Client: A lone tyrosine sits among the charged side chains of a mostly helical site on my target, a nucleotidyltransferase substrate binding protein from Aquificota.

Target sequence: MAYRERFLKKLDQTKRAFEKLKEIENLKDELDEEILYEVAAKRFEYTFETLWKTLKLYLQKQGIECNSPLRCFKEFYKIAKLNPKYEEHVPKIIRLRNEVVHIYDFQTAKFIYDNLEKVVIPVFQEILNKLRQEDLP

Starting minibinder: GKRRKAFRKLRELIAEALRYEFDDEIEETPEEIKQELYDAFDEYADAVEEETGKDLGELRRKARKYVDEAMEDVKGFVEALKVLQAMKRV

In silico complex, binder last:
């Protein structure tokens, strides 16, 4: 699969996952907390995985190698000149991801849910907005 | 208990199946995933019927319908979760 096709496919996967992640608020009144938080945690986990792999492909074309989520987010913020305020959230987002894969329970899922609107979604939205522009440096 | 264990298993399978909404590189076939979900819904419904004496036939039918829809159209996962929630409330 050619590079451009792989990148656009990963970007599309990330966009669809992100839209589903944003829909969690719409499920608040339809699902019990236990189920709601688990869905939120799984959608966060998948969106995070597809996003950082999309960034890896983008950066690779720019001549930048990154083999960890932290490195990929940091390198992208640097070259895209994004808002430093949102960049400060990146370490917390990575911590949330690590907690969900190592210690999954109700409290971990709740922590992810509680941080979606103010921490996770703003960062992911800014990155995806920037990636939609083909002439990123 | 039996009911609680079966609920946890079903919940985890549904949540993991949500990854198939977005990941086209998954090795399991849609039929394999559907069969695991059917079996888990039936196991949970069996435990609820044993505990409560109530017939869950309608909810079993809905669960199979929405599992089928989820594997062909990812919109069905939310509806399958609503069926799980309805079974839990029995």
């Amino acid at each position: 699969m050619a590079y451009r096709e792989r990148f656009l496919k990963k970007l599309d996967q990330t966009k669809r996952a992100f839209e589903k992640l944003k829909e969690i608020e719409n499920l608040k009144d339809e699902l019990d907390e236990e189920i709601l938080y688990e869905v939120a945690a799984k959608r966060f986990e998948y969106t995070f995985e597809t996003l950082w792999k999309t960034l890896k492909l983008y950066l690779q074309k720019q001549g930048i190698e990154c083999n960890s989520p932290l490195r990929c987010f940091k390198e992208f913020y640097k070259i895209a000149k994004l808002n430093p305020k949102y960049e400060e959230h990146v370490p917390k987002i990575i911590r949330l991801r690590n907690e969900v894969v190592h210690i999954y329970d109700f409290q971990t899922a709740k922590f992810i849910y509680d941080n979606l609107e103010k921490v996770v979604i703003p960062v992911f939205q800014e990155i995806l907005n920037k990636l939609r522009q083909e002439d990123l440096p | 208990g039996k009911r609680r264990k079966a609920f946890r298993k079903l919940r985890e399978l549904i949540a993991e199946a949500l990854r198939y909404e977005f990941d086209d590189e998954i090795e399991e076939t849609p039929e394999e995933i559907k069969q695991e979900l059917y079996d888990a819904f039936d196991e949970y419904a069996d435990a609820v019927e044993e505990e409560t004496g109530k017939d869950l036939g309608e909810l079993r039918r809905k669960a199979r319908k929405y599992v089928d829809e989820a594997m062909e159209d990812v919109k069905g996962f939310v509806e399958a979760l609503k069926v799980l929630q309805a079974m839990k409330r029995v």

Consultant: Every structure and outcome here is computed rather than measured, and judged at the predicted interface. The starting binder has no reliably modelled position on the target.

Client: What does Asp23→Ile do in a binder loop?

Consultant: It is disfavored by the calculation, so the start remains the incumbent, our best design so far. Neither version docks convincingly, leaving no contacts to explain the difference.

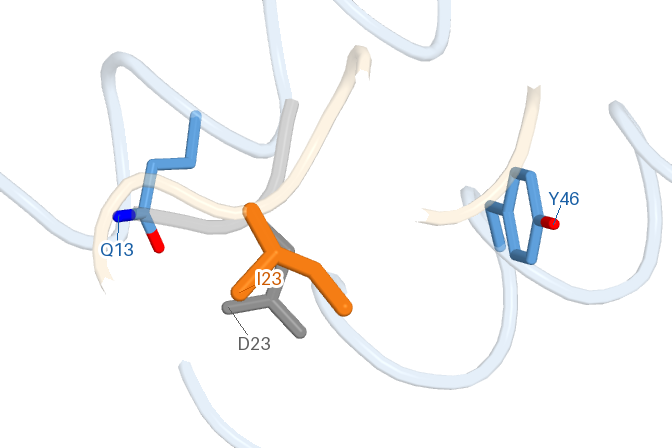
Asp23→Ile with target Gln13 and Tyr46; close-ups show old side chains in gray, new ones in orange and target residues in blue. Dashes in these pictures mark polar contacts in a single prediction; a bond that most other predictions lack is treated as absent in the text.

Client: And Lys75→Asp, in the binder's fourth helix?

Consultant: Predicted affinity is higher, and this candidate becomes the incumbent. A credible pose appears, with the aspartate just grazing target Lys20. Removing a positive charge near that lysine may relieve repulsion.

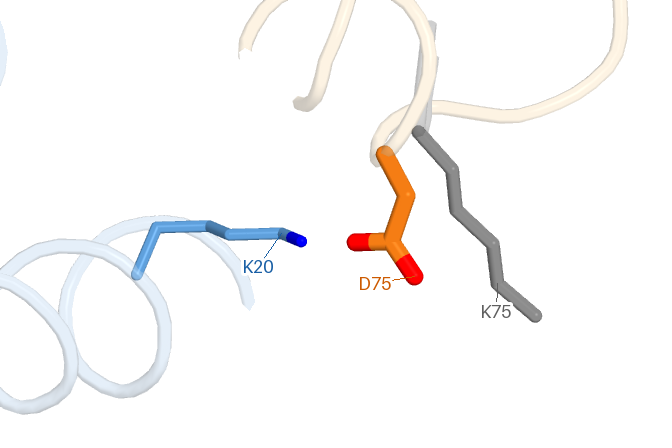
Lys75→Asp beside target Lys20.

Client: How about Leu84→Ile, along the same helix?

Consultant: It is predicted to destabilize the complex and is dropped. The leucine rests against target Ile35, whereas with isoleucine the docking becomes uncertain. Branching nearer the backbone may suit this helical position poorly.

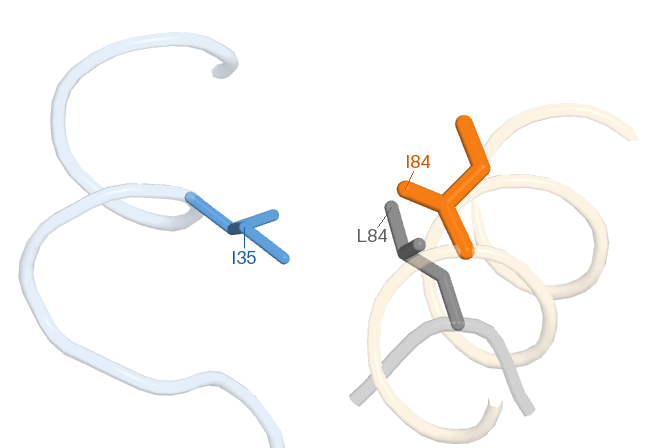
Leu84→Ile beside target Ile35.

Client: What about Ile26→Asp in the binder's loop?

Consultant: Predicted affinity is lower, so isoleucine stays. It has no persistent target contact, yet the candidate loses its reliable pose. The contacts don't explain why.

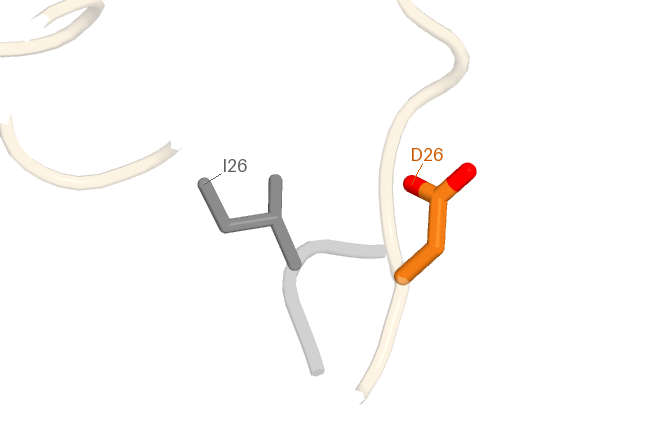
Ile26→Asp, with no target residue near enough to draw.

Client: Suppose we pair Arg19→Pro in the binder's first helix with Arg89→Gln in its fourth?

Consultant: The pair is predicted to be damaging and is discarded. In the incumbent, Arg19 lies against target Tyr46 and Arg89 forms a salt bridge with target Asp32. The candidate cannot be placed with confidence. Proline may disrupt the helix, but neither edit is isolated here.

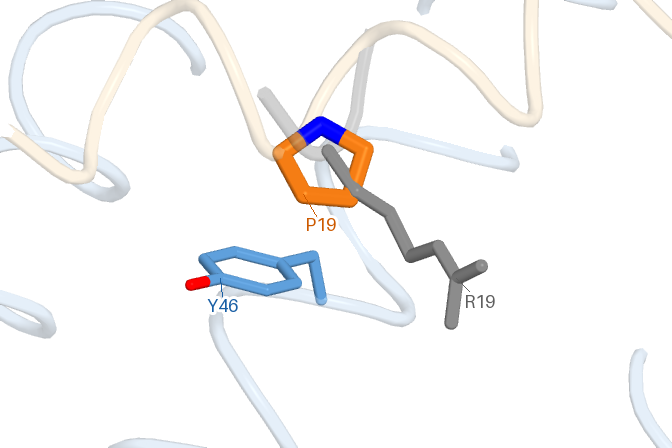
Arg19→Pro beside target Tyr46.

Client: What happens with Leu18→Glu in the first helix?

Consultant: Predicted affinity is far higher, giving a new incumbent. The leucine's contact with target Val39 gives way to a salt bridge with target Arg43, although binder Val74 loses touch with target Lys20. Pairing with the arginine appears to be worth much more than the old hydrophobic contact.

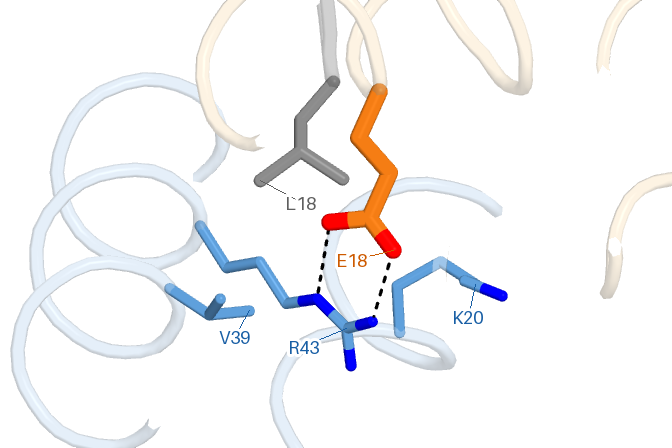
Leu18→Glu with target Lys20, Val39 and Arg43.

Client: And Ala15→Gln, a helical turn earlier?

Consultant: The calculation strongly disfavors it, so alanine stays. Alanine nestles against target Val39 and Lys42. Glutamine keeps those contacts and hydrogen-bonds to target Glu38, but binder Arg11 and Leu84 lose target Ile35, and binder Leu81 loses target Val39. The longer side chain probably wedges the surfaces apart.

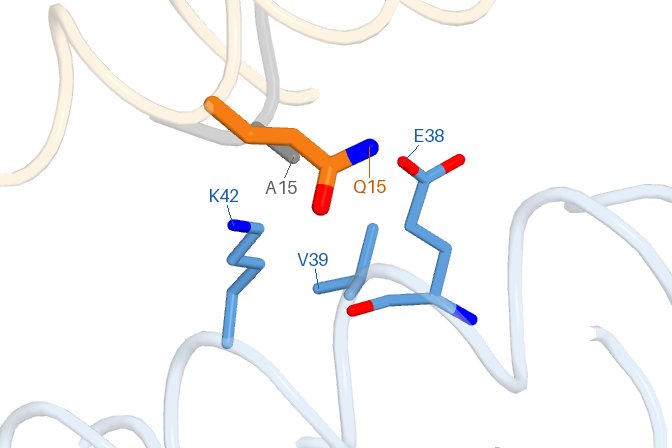
Ala15→Gln with target Glu38, Val39 and Lys42.

Client: How does Arg11→Leu fare, also in that helix?

Consultant: It is predicted to stabilize the complex and is carried forward. The arginine touches target Ile35 and forms salt bridges with target Glu34 and Glu38. Leucine sits against target Ile35 and Glu38, while binder Arg8 takes over the bridges and binder Asp24 gains one with target Lys9. The binder seems to get a better hydrophobic fit without sacrificing charge pairing.

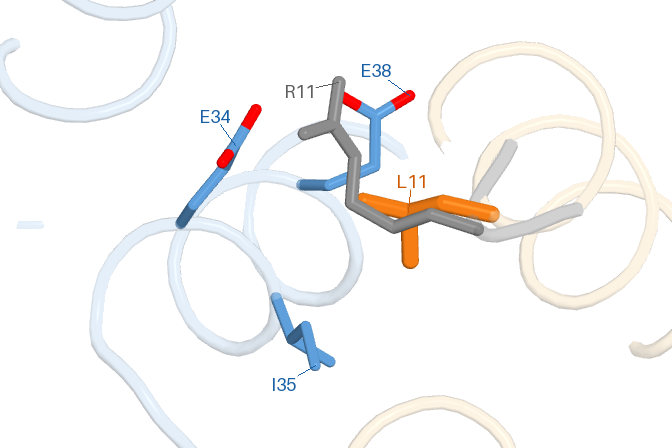
Arg11→Leu with target Glu34, Ile35 and Glu38.

Client: What does a larger ring do there in the first helix, with Phe22→Trp?

Consultant: Predicted affinity is about the same, and the incumbent stands. Both rings lie against target Arg16, Ala17 and Tyr46, and tryptophan adds a backbone hydrogen bond to that arginine. Binder Glu21 gains a salt bridge with target Lys20 as binder Glu16 loses one with target Lys42, so the changes may cancel.

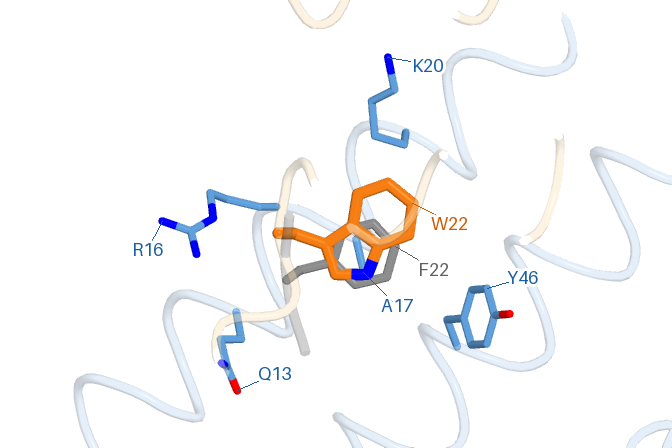
Phe22→Trp with target Arg16, Ala17 and Tyr46.

Client: And Val78→Trp in the fourth helix?

Consultant: That edit is predicted to be damaging and is left behind. Valine touches target Leu27, and tryptophan also reaches target Glu30 and Leu31. However, binder Leu81 loses target Leu31 and Ile35, suggesting that the bulky ring displaces useful neighboring packing.

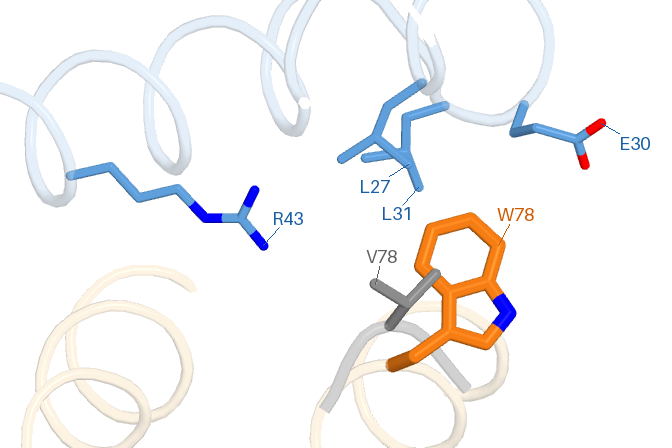
Val78→Trp with target Leu27, Glu30, Leu31 and Arg43.

Client: What about Arg89→Val, near the binder's end?

Consultant: It is predicted to be tolerated, without displacing the incumbent. The salt bridge to target Asp32 disappears, and valine finds no lasting partner. Binder Lys88 may compensate by touching that aspartate and pairing with target Glu34.

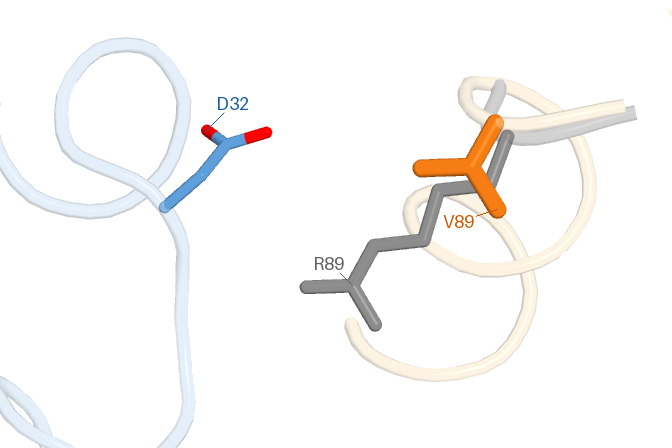
Arg89→Val beside target Asp32.

Client: How do Leu81→Ile and Gln85→Trp fare together in the fourth helix?

Consultant: They are predicted to destabilize the complex greatly, and neither is kept. Binder Leu81 touches target Leu31, Ile35 and Val39, while isoleucine retains only Val39. The glutamine hydrogen-bonds to the target backbone at Glu30 and Asp32, while tryptophan instead meets target Glu34, Ile35 and Glu38. The pose shifts, and binder Arg4 and Arg8 lose their bridges to target Glu34. Either edit, or both, could be responsible.

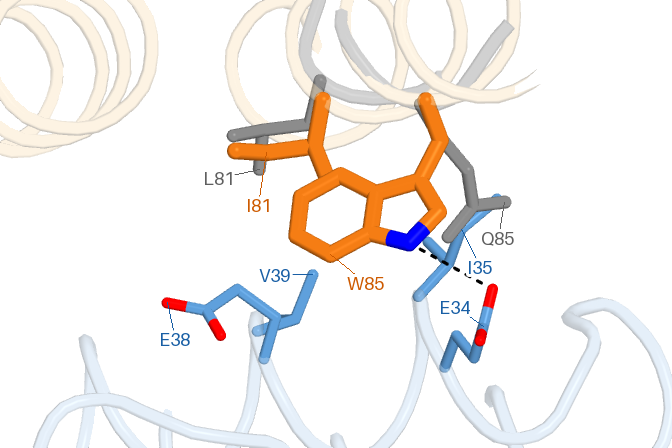
Leu81→Ile and Gln85→Trp with target Glu34, Ile35, Glu38 and Val39, the old binder superimposed on the new pose.

Client: And Ala86→Glu in the same helix?

Consultant: The calculation is essentially indifferent, so alanine remains. Neither side chain engages the target consistently, which probably explains the tolerance.

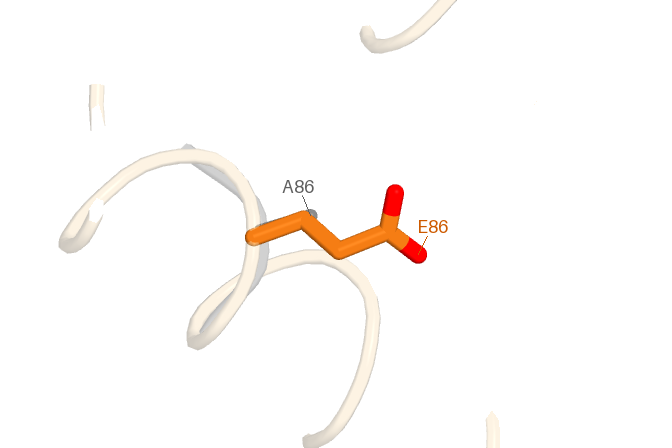
Ala86→Glu, with no target residue in drawing range.

Client: Back in the binder's loop, what does Asp24→Trp do?

Consultant: Predicted affinity hardly moves, and the incumbent holds. Tryptophan still touches target Lys9 but gives up the salt bridge to it and a hydrogen bond to target Gln13. Binder Asp23 bonds to that glutamine instead, perhaps offsetting the loss.

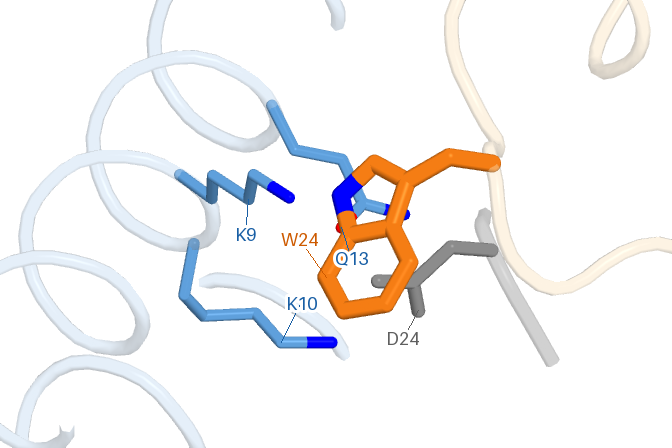
Asp24→Trp with target Lys9, Lys10 and Gln13.

Client: And Asp24→Tyr?

Consultant: This candidate is predicted to be tolerated too, and isn't adopted. Tyrosine stays against target Lys9 and trades the aspartate's polar contacts for a hydrogen bond to target Asp12. Both aromatic variants suggest that negative charge is dispensable here.

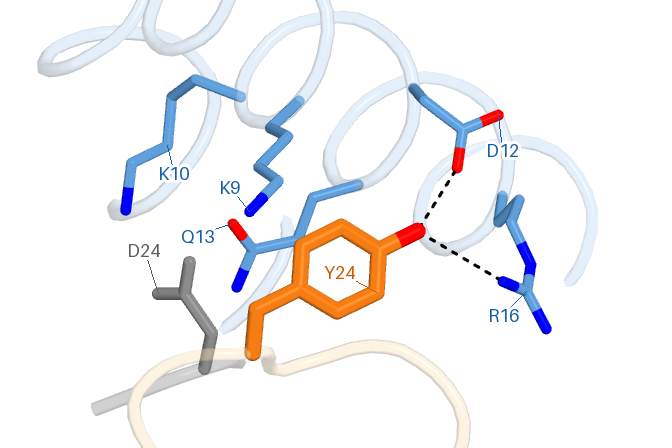
Asp24→Tyr with target Lys9, Asp12 and Gln13.

Client: What about the loop edit Thr29→Asp?

Consultant: It comes out about level in the calculation, so threonine stays. Neither residue holds a target contact. Elsewhere, binder Glu21 gains a bridge to target Lys20, while binder Asp24 loses its bond to target Gln13.

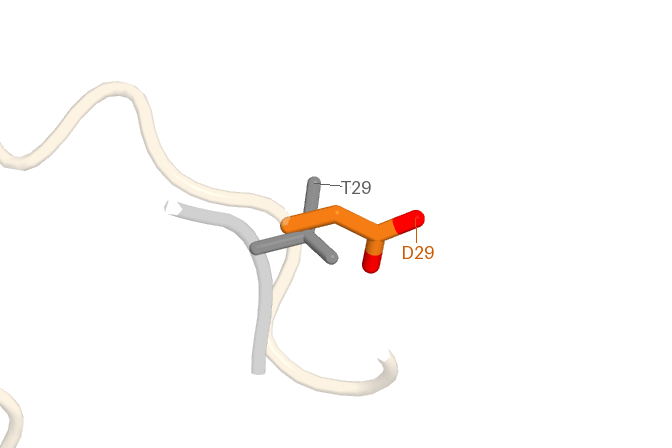
Thr29→Asp, with no target residue close enough to show.

Client: And Asp73→Asn, in the loop before the fourth helix?

Consultant: Predicted affinity is practically unchanged, and the incumbent is retained. Neither side chain has a regular partner on the target, so this charge seems to matter little.

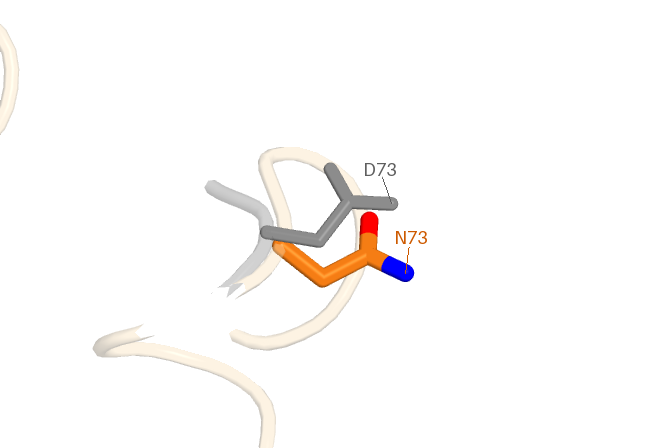
Asp73→Asn, with no nearby target residue to draw.

Client: What happens with Glu16→Asp and Glu21→His together in the first helix?

Consultant: The pair is predicted to be advantageous and joins the incumbent. The shorter aspartate touches target Lys42 without the former salt bridge, and histidine keeps the backbone hydrogen bond to target Arg16. Binder Ala15 gains packing against target Glu38 and Val39, and binder Glu18 hydrogen-bonds to target Tyr46, although binder Leu81 and Leu84 lose some packing. The first helix may sit more snugly, but neither edit can be credited alone.

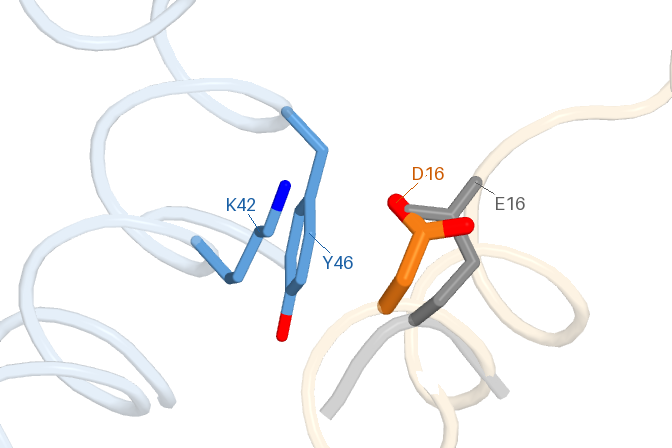
Glu16→Asp with target Lys42 and Tyr46.

Client: How about Glu25→Asp in the loop?

Consultant: It is predicted to be roughly neutral, so glutamate stays. Glutamate bridges to target Lys10 and Lys53, whereas aspartate reaches only Lys53. The lost bridge apparently contributes little.

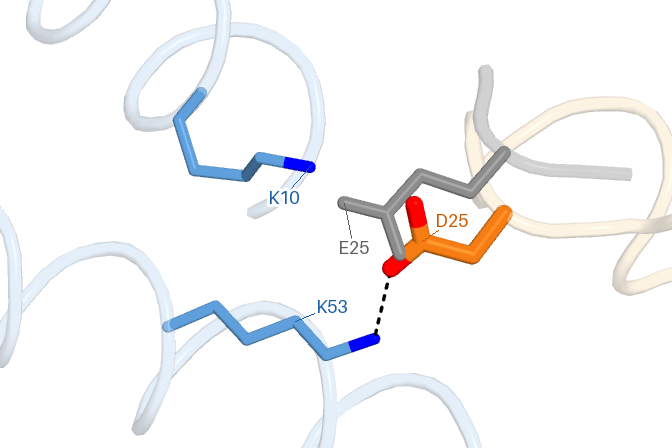
Glu25→Asp with target Lys10 and Lys53.

Client: Which design is best overall?

Consultant: The one carrying Arg11→Leu, Glu16→Asp, Leu18→Glu, Glu21→His and Lys75→Asp. Its interface is confidently modelled, and its predicted affinity is far higher than the start's.

Final sequence: GKRRKAFRKLLELIADAERYHFDDEIEETPEEIKQELYDAFDEYADAVEEETGKDLGELRRKARKYVDEAMEDVDGFVEALKVLQAMKRV

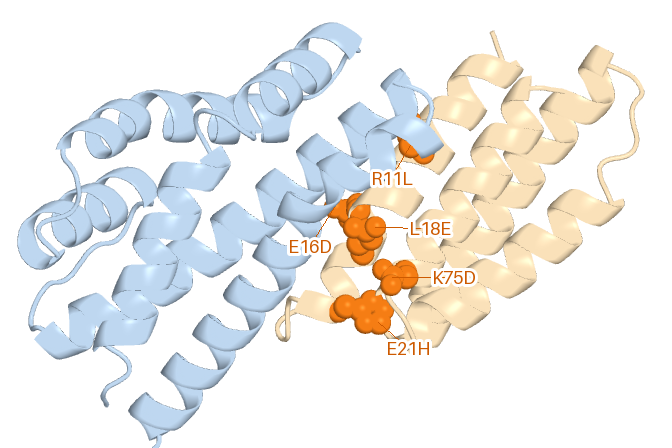
The final complex, with the target pale blue, the binder pale orange and side chains that differ from the start as orange spheres.

Client: So what does this target want from a binder?

Consultant: The predictions favor two binder helices fitted closely over the target's Leu27, Leu31, Ile35 and Val39, with complementary charges around them. On the first, they favor leucine at 11, a small residue at 15, glutamate at 18 facing target Arg43 and Tyr46, and an aromatic ring at 22. Binder Arg4 and Arg8 meet the acidic patch of target Glu34 and Glu38. On the fourth, they favor aspartate at 75 near target Lys20, compact valine at 78, and keeping the binder's Leu81, Leu84 and Gln85.

The calculation tolerates the substitutions tried singly at binder positions 24, 25, 29, 73, 86 and 89, though loops aren't uniformly forgiving: Asp23→Ile and Ile26→Asp are disfavored. It also argues against extra bulk at 15 or 78, the paired edits at 81 and 85, and probably proline in the first helix. Here, bulky side chains that gain contacts at the expense of existing hydrophobic packing tend to lower predicted affinity.